Side-chain changes in a nanobody against a Chitinophaga carrier domain-containing protein

The starting design was a 124-residue nanobody, set against the helices and an adjoining loop of a carrier domain-containing protein from Chitinophaga. All structures and binding changes here were computed, and none was measured.

Target sequence: MIDTQKFLQEFKEQYVDGEATGMTMDSEFKKFPSWDSLTAISLLAEIKYRYNVDIEEDELNGCSRVADVYHLIEKKIAHA

Starting nanobody: QVQLQESGGGLVQAGGSLRLSCTVSGRILVLSAMGWFRQAAGKGREFVAAMFPLLGTTYHTDSVKGRFTISKDSAKNTMYLQMNSLKPEDTAVYYCAHKRRSLEYEDLANADNWGQGTQVTVSS

A model of the two together, with the target as the first chain:
């Protein structure tokens, strides 16, 4: 089980400094100011590095809240 | 959060070699740039070399190409600059630098983090 506070901090780190302030597990991450293709690439690369989980672009597109990405990662870990 | 510490500088004869180390405390994002700059007395800080972990690529400024090699040991969280065939004009304070969310070495001029620097002096 991934520590949710650590996961949230790691998620926020993919954004431009100061542009993810106030983000929580329930936040809609695509609505934060510096969400773009670079942020998405950074996030997916970091998830692969930290959790050894491959998330496809269409799977990420199906997520809206930070918690959705967290649960997707845990689901993939459980089926690995 | 990320802190960088250089080591390995010193006095060396022309033609000699040194290996600089940049030890990283904290986490480096996969989408980042790491690199080396140098500053000779009375001059501006100039780019030396960069590496990009995501792409697996490196860049070296023309004046050091073939003589300097940037590399990383991920197990030790340490970046290196191997400097061979040193010349008196390589004398400078060498700084390591880190920039998040970067795929271009030019971004390192505005790095998020800098080390404190290590002196390299090349005597003739």

Numbering runs sequentially along each chain, with no antibody scheme, and every mutation was in the nanobody. In CDR1, Leu29 rested against target Glu13, and Leu31 against target Leu38 and Ser42. Val30 lay on target Ala45 and Tyr49, with a backbone hydrogen bond to Glu46, while Arg27 sat near the like charge of target Arg50. In CDR3, Arg100 formed a salt bridge with target Asp17. Arg101 formed one with target Asp36, touched Val16 and Leu38, and hydrogen-bonded to Thr39 and the Gln14 backbone.

1. Against the starting design, Leu31 to Met with Phe52 to Tyr was predicted to make a better binder. The longer, flexible Met kept target Ser42 and traded Leu38 for Ile41, while position 52, in CDR2, made no steady contact either way. Binder Leu103 now covered target Leu38, and binder Leu54 met target Tyr49. That extra nonpolar contact may explain the gain. This variant became the current lead.

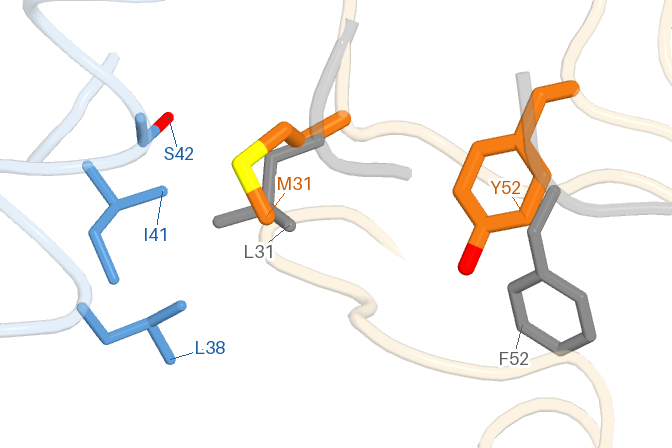
Leu31 to Met and Phe52 to Tyr with target Leu38, Ile41 and Ser42, showing old side chains in gray, new ones in orange and target residues in blue. Here and below, any dashes link polar atoms that lie close in one sampled model; the description keeps to bonds found in a majority of the models.

2. With Leu29 to Asn and Arg101 to Leu, predicted binding came out weaker than for the current lead. The model could not place this variant reliably, so its new contacts were unknown. Leucine cannot supply the arginine's hydrogen bonds or its salt bridge to target Asp36, and Asn offers less nonpolar surface to target Glu13. Either could have mattered.

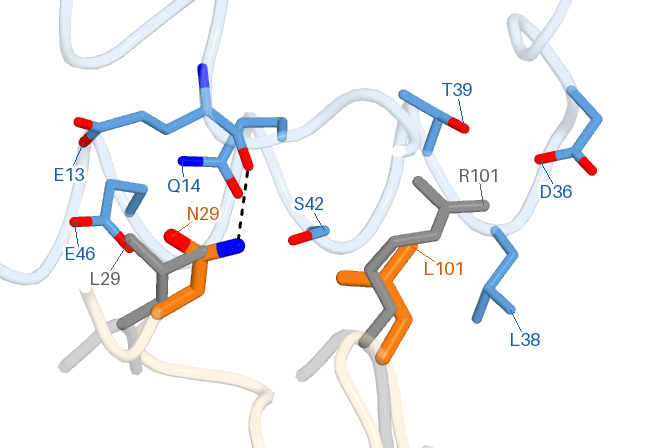
Arg101 to Leu and Leu29 to Asn, with target Glu13, Gln14, Asp36 and Thr39.

3. For the binder carrying Leu29 to Gly and Leu54 to Tyr, the modelled association was strongly disfavored relative to the current lead. No dependable pose emerged. Glycine removed the side chain that had touched target Glu13 and may have loosened CDR1, while Tyr brought a bulky ring to the CDR2 position beside target Tyr49.

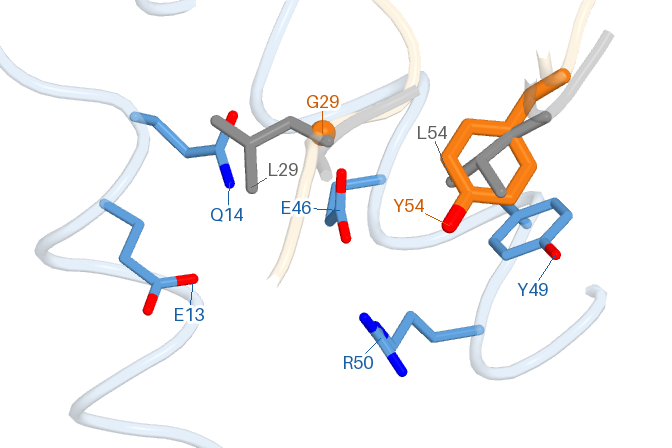
Leu29 to Gly and Leu54 to Tyr, with target Glu13, Tyr49 and Arg50.

4. As a result of Val30 to Lys and Arg101 to Ile, predicted affinity decreased. The nanobody adopted a different pose. Lys30 left target Ala45 and Tyr49 to form salt bridges with Glu13 and Glu46, though it also approached the positive Arg50. Ile101 lay against target Ile41 and Ser42, without the arginine's polar contacts. The new salt bridges apparently could not replace the original fit.

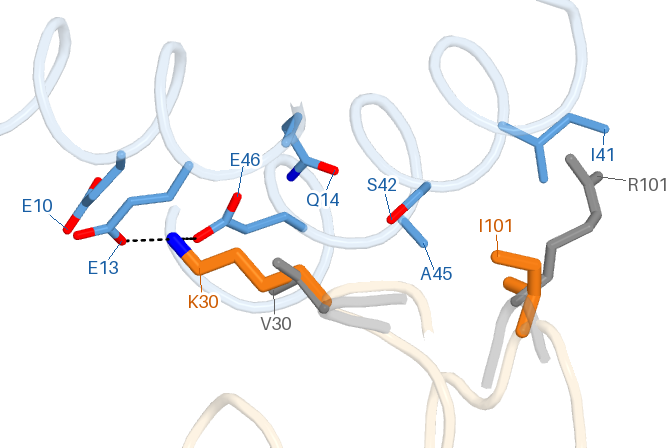
Val30 to Lys and Arg101 to Ile, with the old binder laid onto the new pose near target Glu13, Ile41, Ser42 and Glu46.

5. The variant with Leu29 to Lys and Arg101 to Leu was predicted to perform worse than the current lead. Lys29 stayed against target Glu13 and added a hydrogen bond to its backbone. Leu101 touched target Leu38 and Ser42 but lost the links to Gln14, Asp36 and Thr39. Neighboring Arg100 also let go of target Asp17 and the Glu13 backbone, suggesting that CDR3's polar contacts depended on one another.

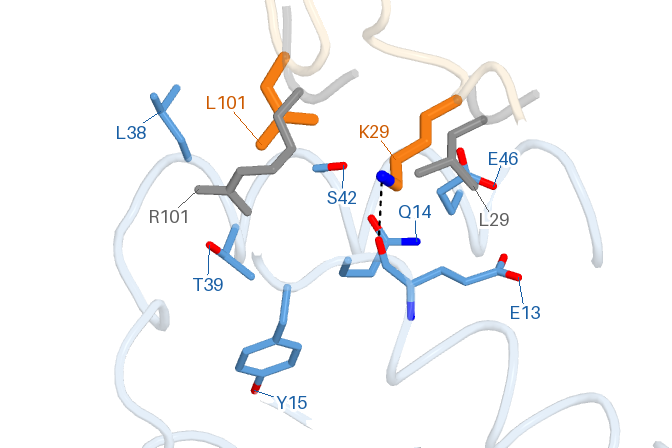
Arg101 to Leu and Leu29 to Lys, with target Glu13, Gln14, Leu38 and Thr39.

6. The computed consequence of Arg27 to Gln and Leu54 to Phe was a loss in complex formation. In the current lead, Arg27 formed a salt bridge with target Glu13. Neutral Gln would give that up while easing the repulsion from target Arg50, and Phe again put a ring where Leu had met target Tyr49. The placement was too uncertain to show which mattered.

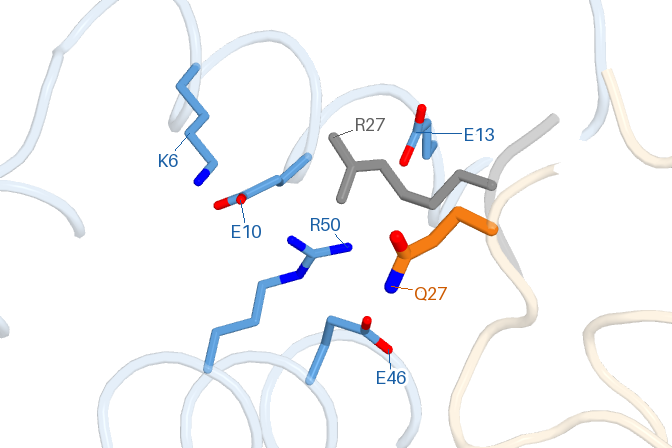
Arg27 to Gln, with target Glu10, Glu13 and Arg50.

7. Against the current lead, Leu29 to Arg, Val30 to His and Arg100 to Ala were together predicted to leave a much poorer binder. The complex had no reliable arrangement. Two nonpolar CDR1 residues facing the target helices had become larger and polar, and Ala could not reproduce Arg100's bonds to target Asp17 and the backbone of Glu13 and Tyr15.

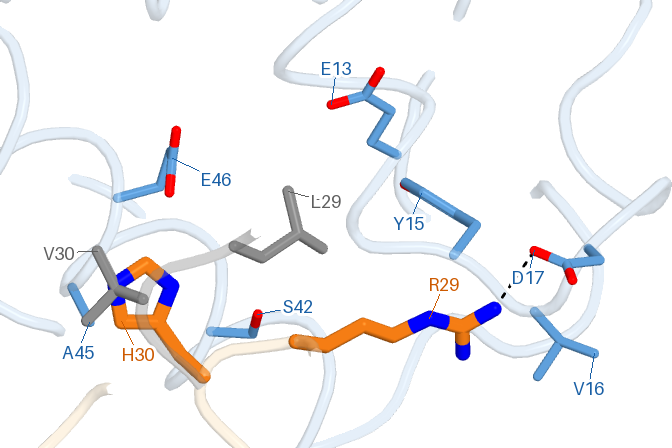
Val30 to His and Leu29 to Arg, with target Glu13, Ser42, Ala45 and Glu46.

8. With Val30 to Lys and Leu54 to Tyr, modelled binding came out far weaker than for the current lead. Both original side chains had leaned on target Tyr49, so this pair may have disturbed that patch from two sides. No trustworthy pose was available to check this.

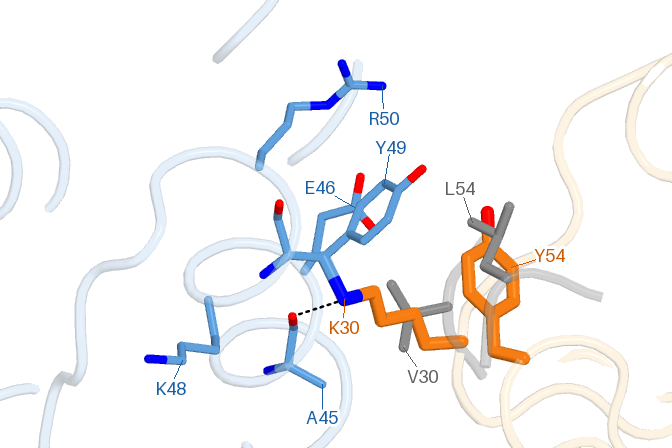
Val30 to Lys and Leu54 to Tyr, with target Ala45, Glu46 and Tyr49.

9. For Leu29 to Glu with Val30 to Ile, the predicted association was heavily disfavored relative to the current lead. The binding geometry was unresolved. Glu put a negative charge where Leu had touched target Glu13, a plausible source of repulsion. Ile adds only a methylene group to Val, but even that might crowd the fit against target Ala45 and Tyr49.

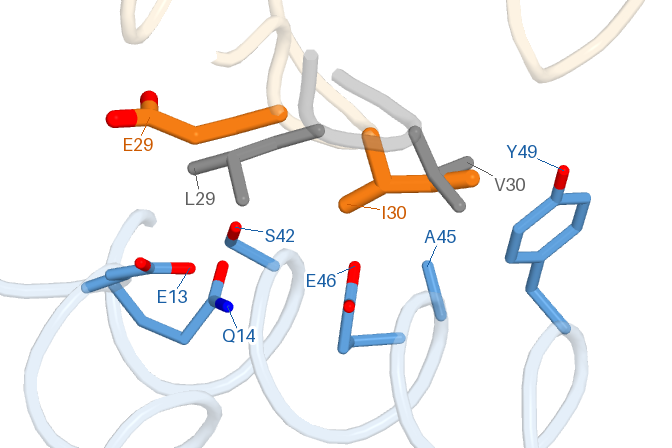
Val30 to Ile and Leu29 to Glu, with target Glu13, Ala45, Glu46 and Tyr49.

10. Following Ile28 to Leu and Leu29 to Gly, predicted affinity decreased. The model settled on no clear pose. Ile28 had only grazed target Arg50, so losing Leu29's contact with target Glu13, along with its restraint on the loop, seemed the likelier cause.

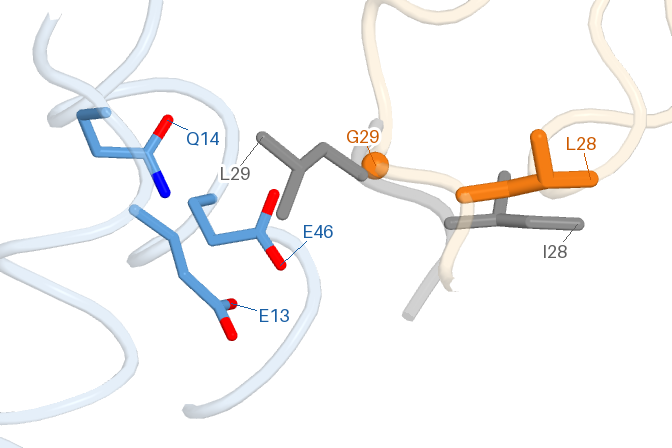
Leu29 to Gly and Ile28 to Leu, with target Glu13, Gln14 and Glu46.

11. The variant combining Arg27 to Val, Leu29 to Met and Leu54 to Glu performed far worse than the current lead in the prediction. Its position on the target was uncertain. Met was a fairly conservative replacement, but Val could not form the salt bridge to target Glu13, and Glu placed an acid beside target Tyr49, on a helix that also carries Glu46.

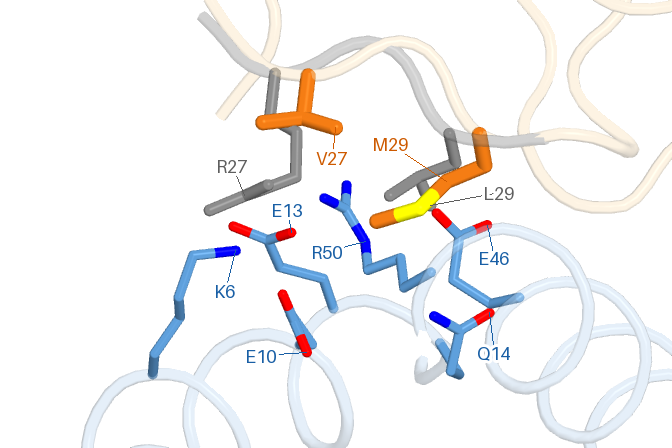
Arg27 to Val and Leu29 to Met, with target Glu13, Glu46 and Arg50.

12. Met31 to Leu, Tyr52 to Phe and Arg101 to Gly brought a large predicted loss in complex formation. No credible pose was found. The first two mutations simply restored starting residues, which made Gly101 the main suspect, since it stripped away the side chain reaching target Gln14, Asp36, Leu38 and Thr39.

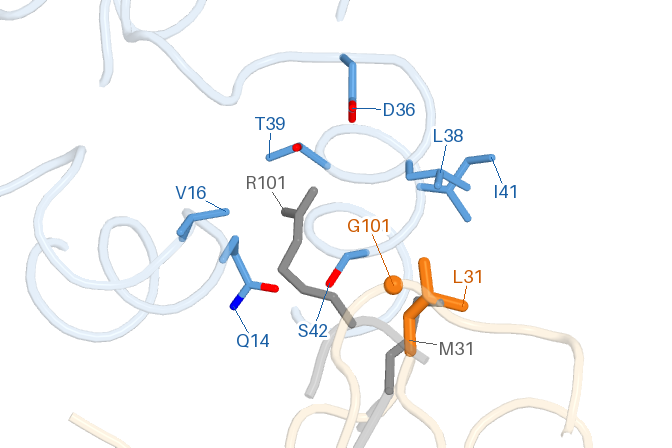
Arg101 to Gly and Met31 to Leu, with target Gln14, Asp36, Leu38, Thr39 and Ile41.

13. Against the current lead, Arg27 to Lys with Arg100 to Asn was predicted to leave binding about unchanged. Lys27 preserved the salt bridge to target Glu13 and lay against that residue, still near Arg50. The shorter Asn100 lost its hold on the target altogether. Either Arg100's contacts were worth less than they looked, or Lys27 compensated. The current lead was kept.

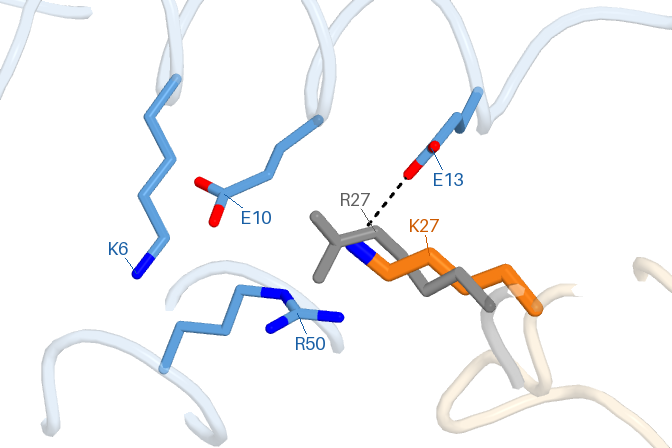
Arg27 to Lys, with target Glu10, Glu13 and Arg50.

14. With Arg27 to Ile and Leu54 to Pro, computed binding came out weaker than for the current lead. Ile27 touched target Gln9 and Glu13 but could not form a salt bridge. Pro54 still met target Tyr49, and binder Leu29 gained contact with target Gln14. The lost charge pair may have outweighed this packing, although proline could also have strained CDR2.

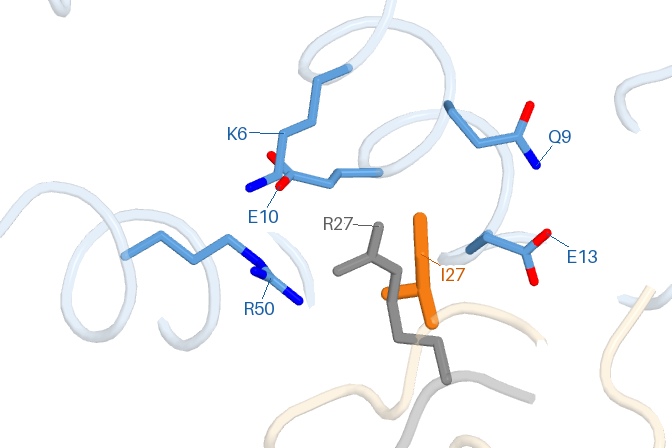
Arg27 to Ile, with target Gln9, Glu13 and Arg50.

15. For the binder carrying Met31 to Leu and Leu54 to Lys, the predicted association was favored over the current lead. Leu31 kept target Ile41 and Ser42 and added Ala45. Lys54 maintained the contact with target Tyr49, and its charge may have suited nearby Glu46 despite the proximity of Arg50. The gain came even though binder Leu29 slipped off target Glu13 and Arg101 lost its salt bridge to target Asp36. This became the current lead.

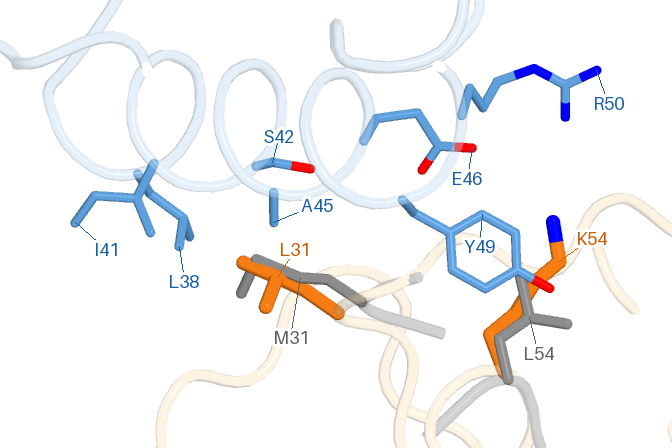
Met31 to Leu and Leu54 to Lys, with target Ile41, Ser42, Ala45, Glu46, Tyr49 and Arg50.

16. As a result of Leu31 to Ser, Lys54 to Trp and Arg101 to Trp, predicted affinity fell sharply. The variant could not be positioned with confidence. Ser was probably too small and polar to cover target Ile41 and Ala45, while rigid indole rings replaced flexible, positive side chains at target Tyr49 and at Gln14 and Thr39.

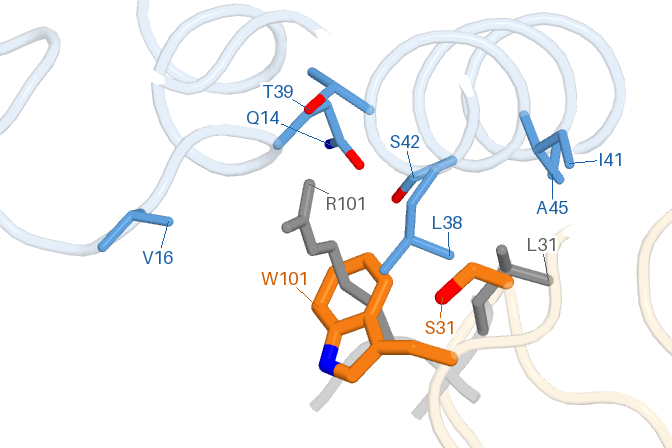
Arg101 to Trp and Leu31 to Ser, with target Gln14, Thr39, Ile41 and Ala45.

17. The variant with Ile28 to Leu and Lys54 to Glu was predicted to perform worse than the current lead. Position 28 had no steady target contact before or after. Glu54 hydrogen-bonded to target Tyr49 but no longer packed against it. Although the charge reversal removed the repulsion from target Arg50, lost packing and an acid near target Glu46 may have cost more.

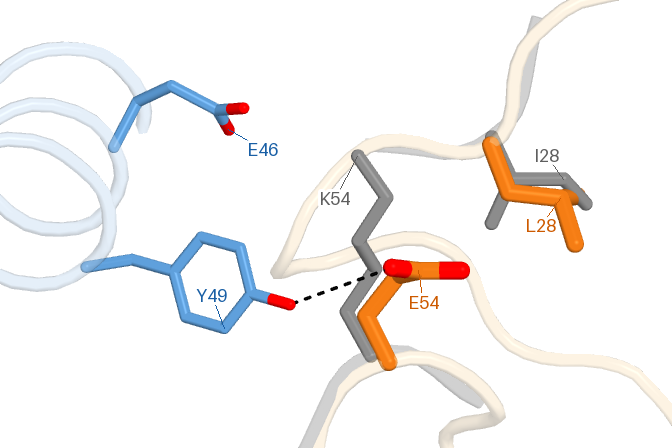
Lys54 to Glu and Ile28 to Leu, with target Glu46 and Tyr49.

18. The computed consequence of Arg27 to Lys, Ile28 to Leu and Glu104 to Ser was a gain in complex formation. Lys27 matched the arginine's packing and salt bridge with target Glu13. Position 28 and CDR3 position 104 had no steady target contact before or after, and binder Leu31 lost target Ala45, so the contacts did not explain the improvement. All three mutations went into the current lead.

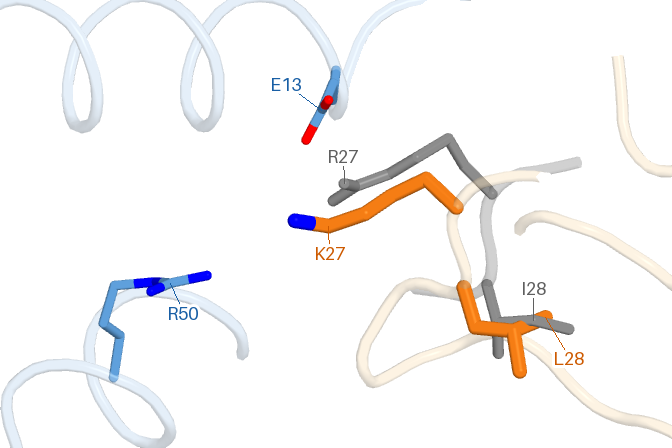
Arg27 to Lys and Ile28 to Leu, with target Glu13 and Arg50.

19. Against the current lead, Leu29 to Phe with Leu31 to Glu was predicted to leave a much poorer binder. No convincing pose resulted. Leu29 had only brushed target Glu13, Gln14, Ser42 and Glu46, but a ring might not fit among them. Glu31 would press a charge against target Ile41, where Leu had offered a nonpolar surface.

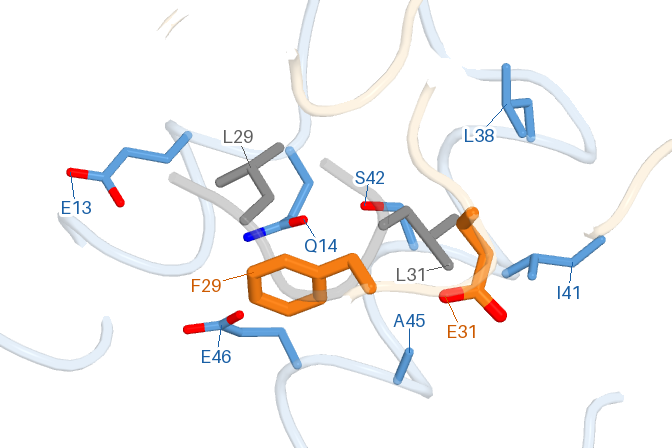
Leu31 to Glu and Leu29 to Phe, with target Glu13, Ile41, Ser42 and Glu46.

The best design overall was variant 18, which differed from the start by Arg27 to Lys, Ile28 to Leu, Phe52 to Tyr, Leu54 to Lys and Glu104 to Ser. It was predicted to bind far better than the start, with moderate confidence in the interface, where Lys54 formed a salt bridge with target Glu46.

Final nanobody: QVQLQESGGGLVQAGGSLRLSCTVSGKLLVLSAMGWFRQAAGKGREFVAAMYPKLGTTYHTDSVKGRFTISKDSAKNTMYLQMNSLKPEDTAVYYCAHKRRSLSYEDLANADNWGQGTQVTVSS

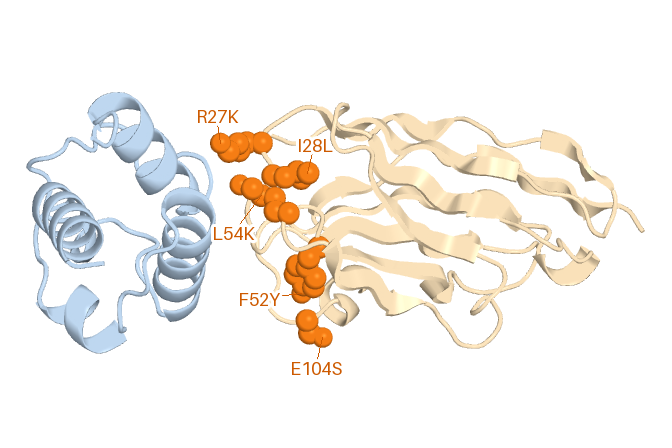
The final complex, with the target in pale blue, the binder in pale orange and side chains that differ from the start as orange spheres.

Since mutations always came in groups, the preferences at single positions are inferences. The predictions favored a nonpolar center: Val30 against target Ala45, Glu46 and Tyr49, Leu or Met at 31 against target Ile41 and Ser42, and Leu103 over target Leu38. Around it they favored long, positive side chains: Lys or Arg at 27 for target Glu13, Lys54 for target Glu46 and Tyr49, and Arg101 for target Thr39 and the Gln14 backbone. Arg100 engaged target Asp17 and the adjacent backbone but appeared more replaceable.

Every variant that replaced Leu29, Val30 or Arg101 was predicted to bind more weakly, even though Leu29 ended with little direct contact. The predictions also argued for avoiding uncharged residues at 27, Ser or Glu at 31, and aromatic rings, Pro or Glu at 54.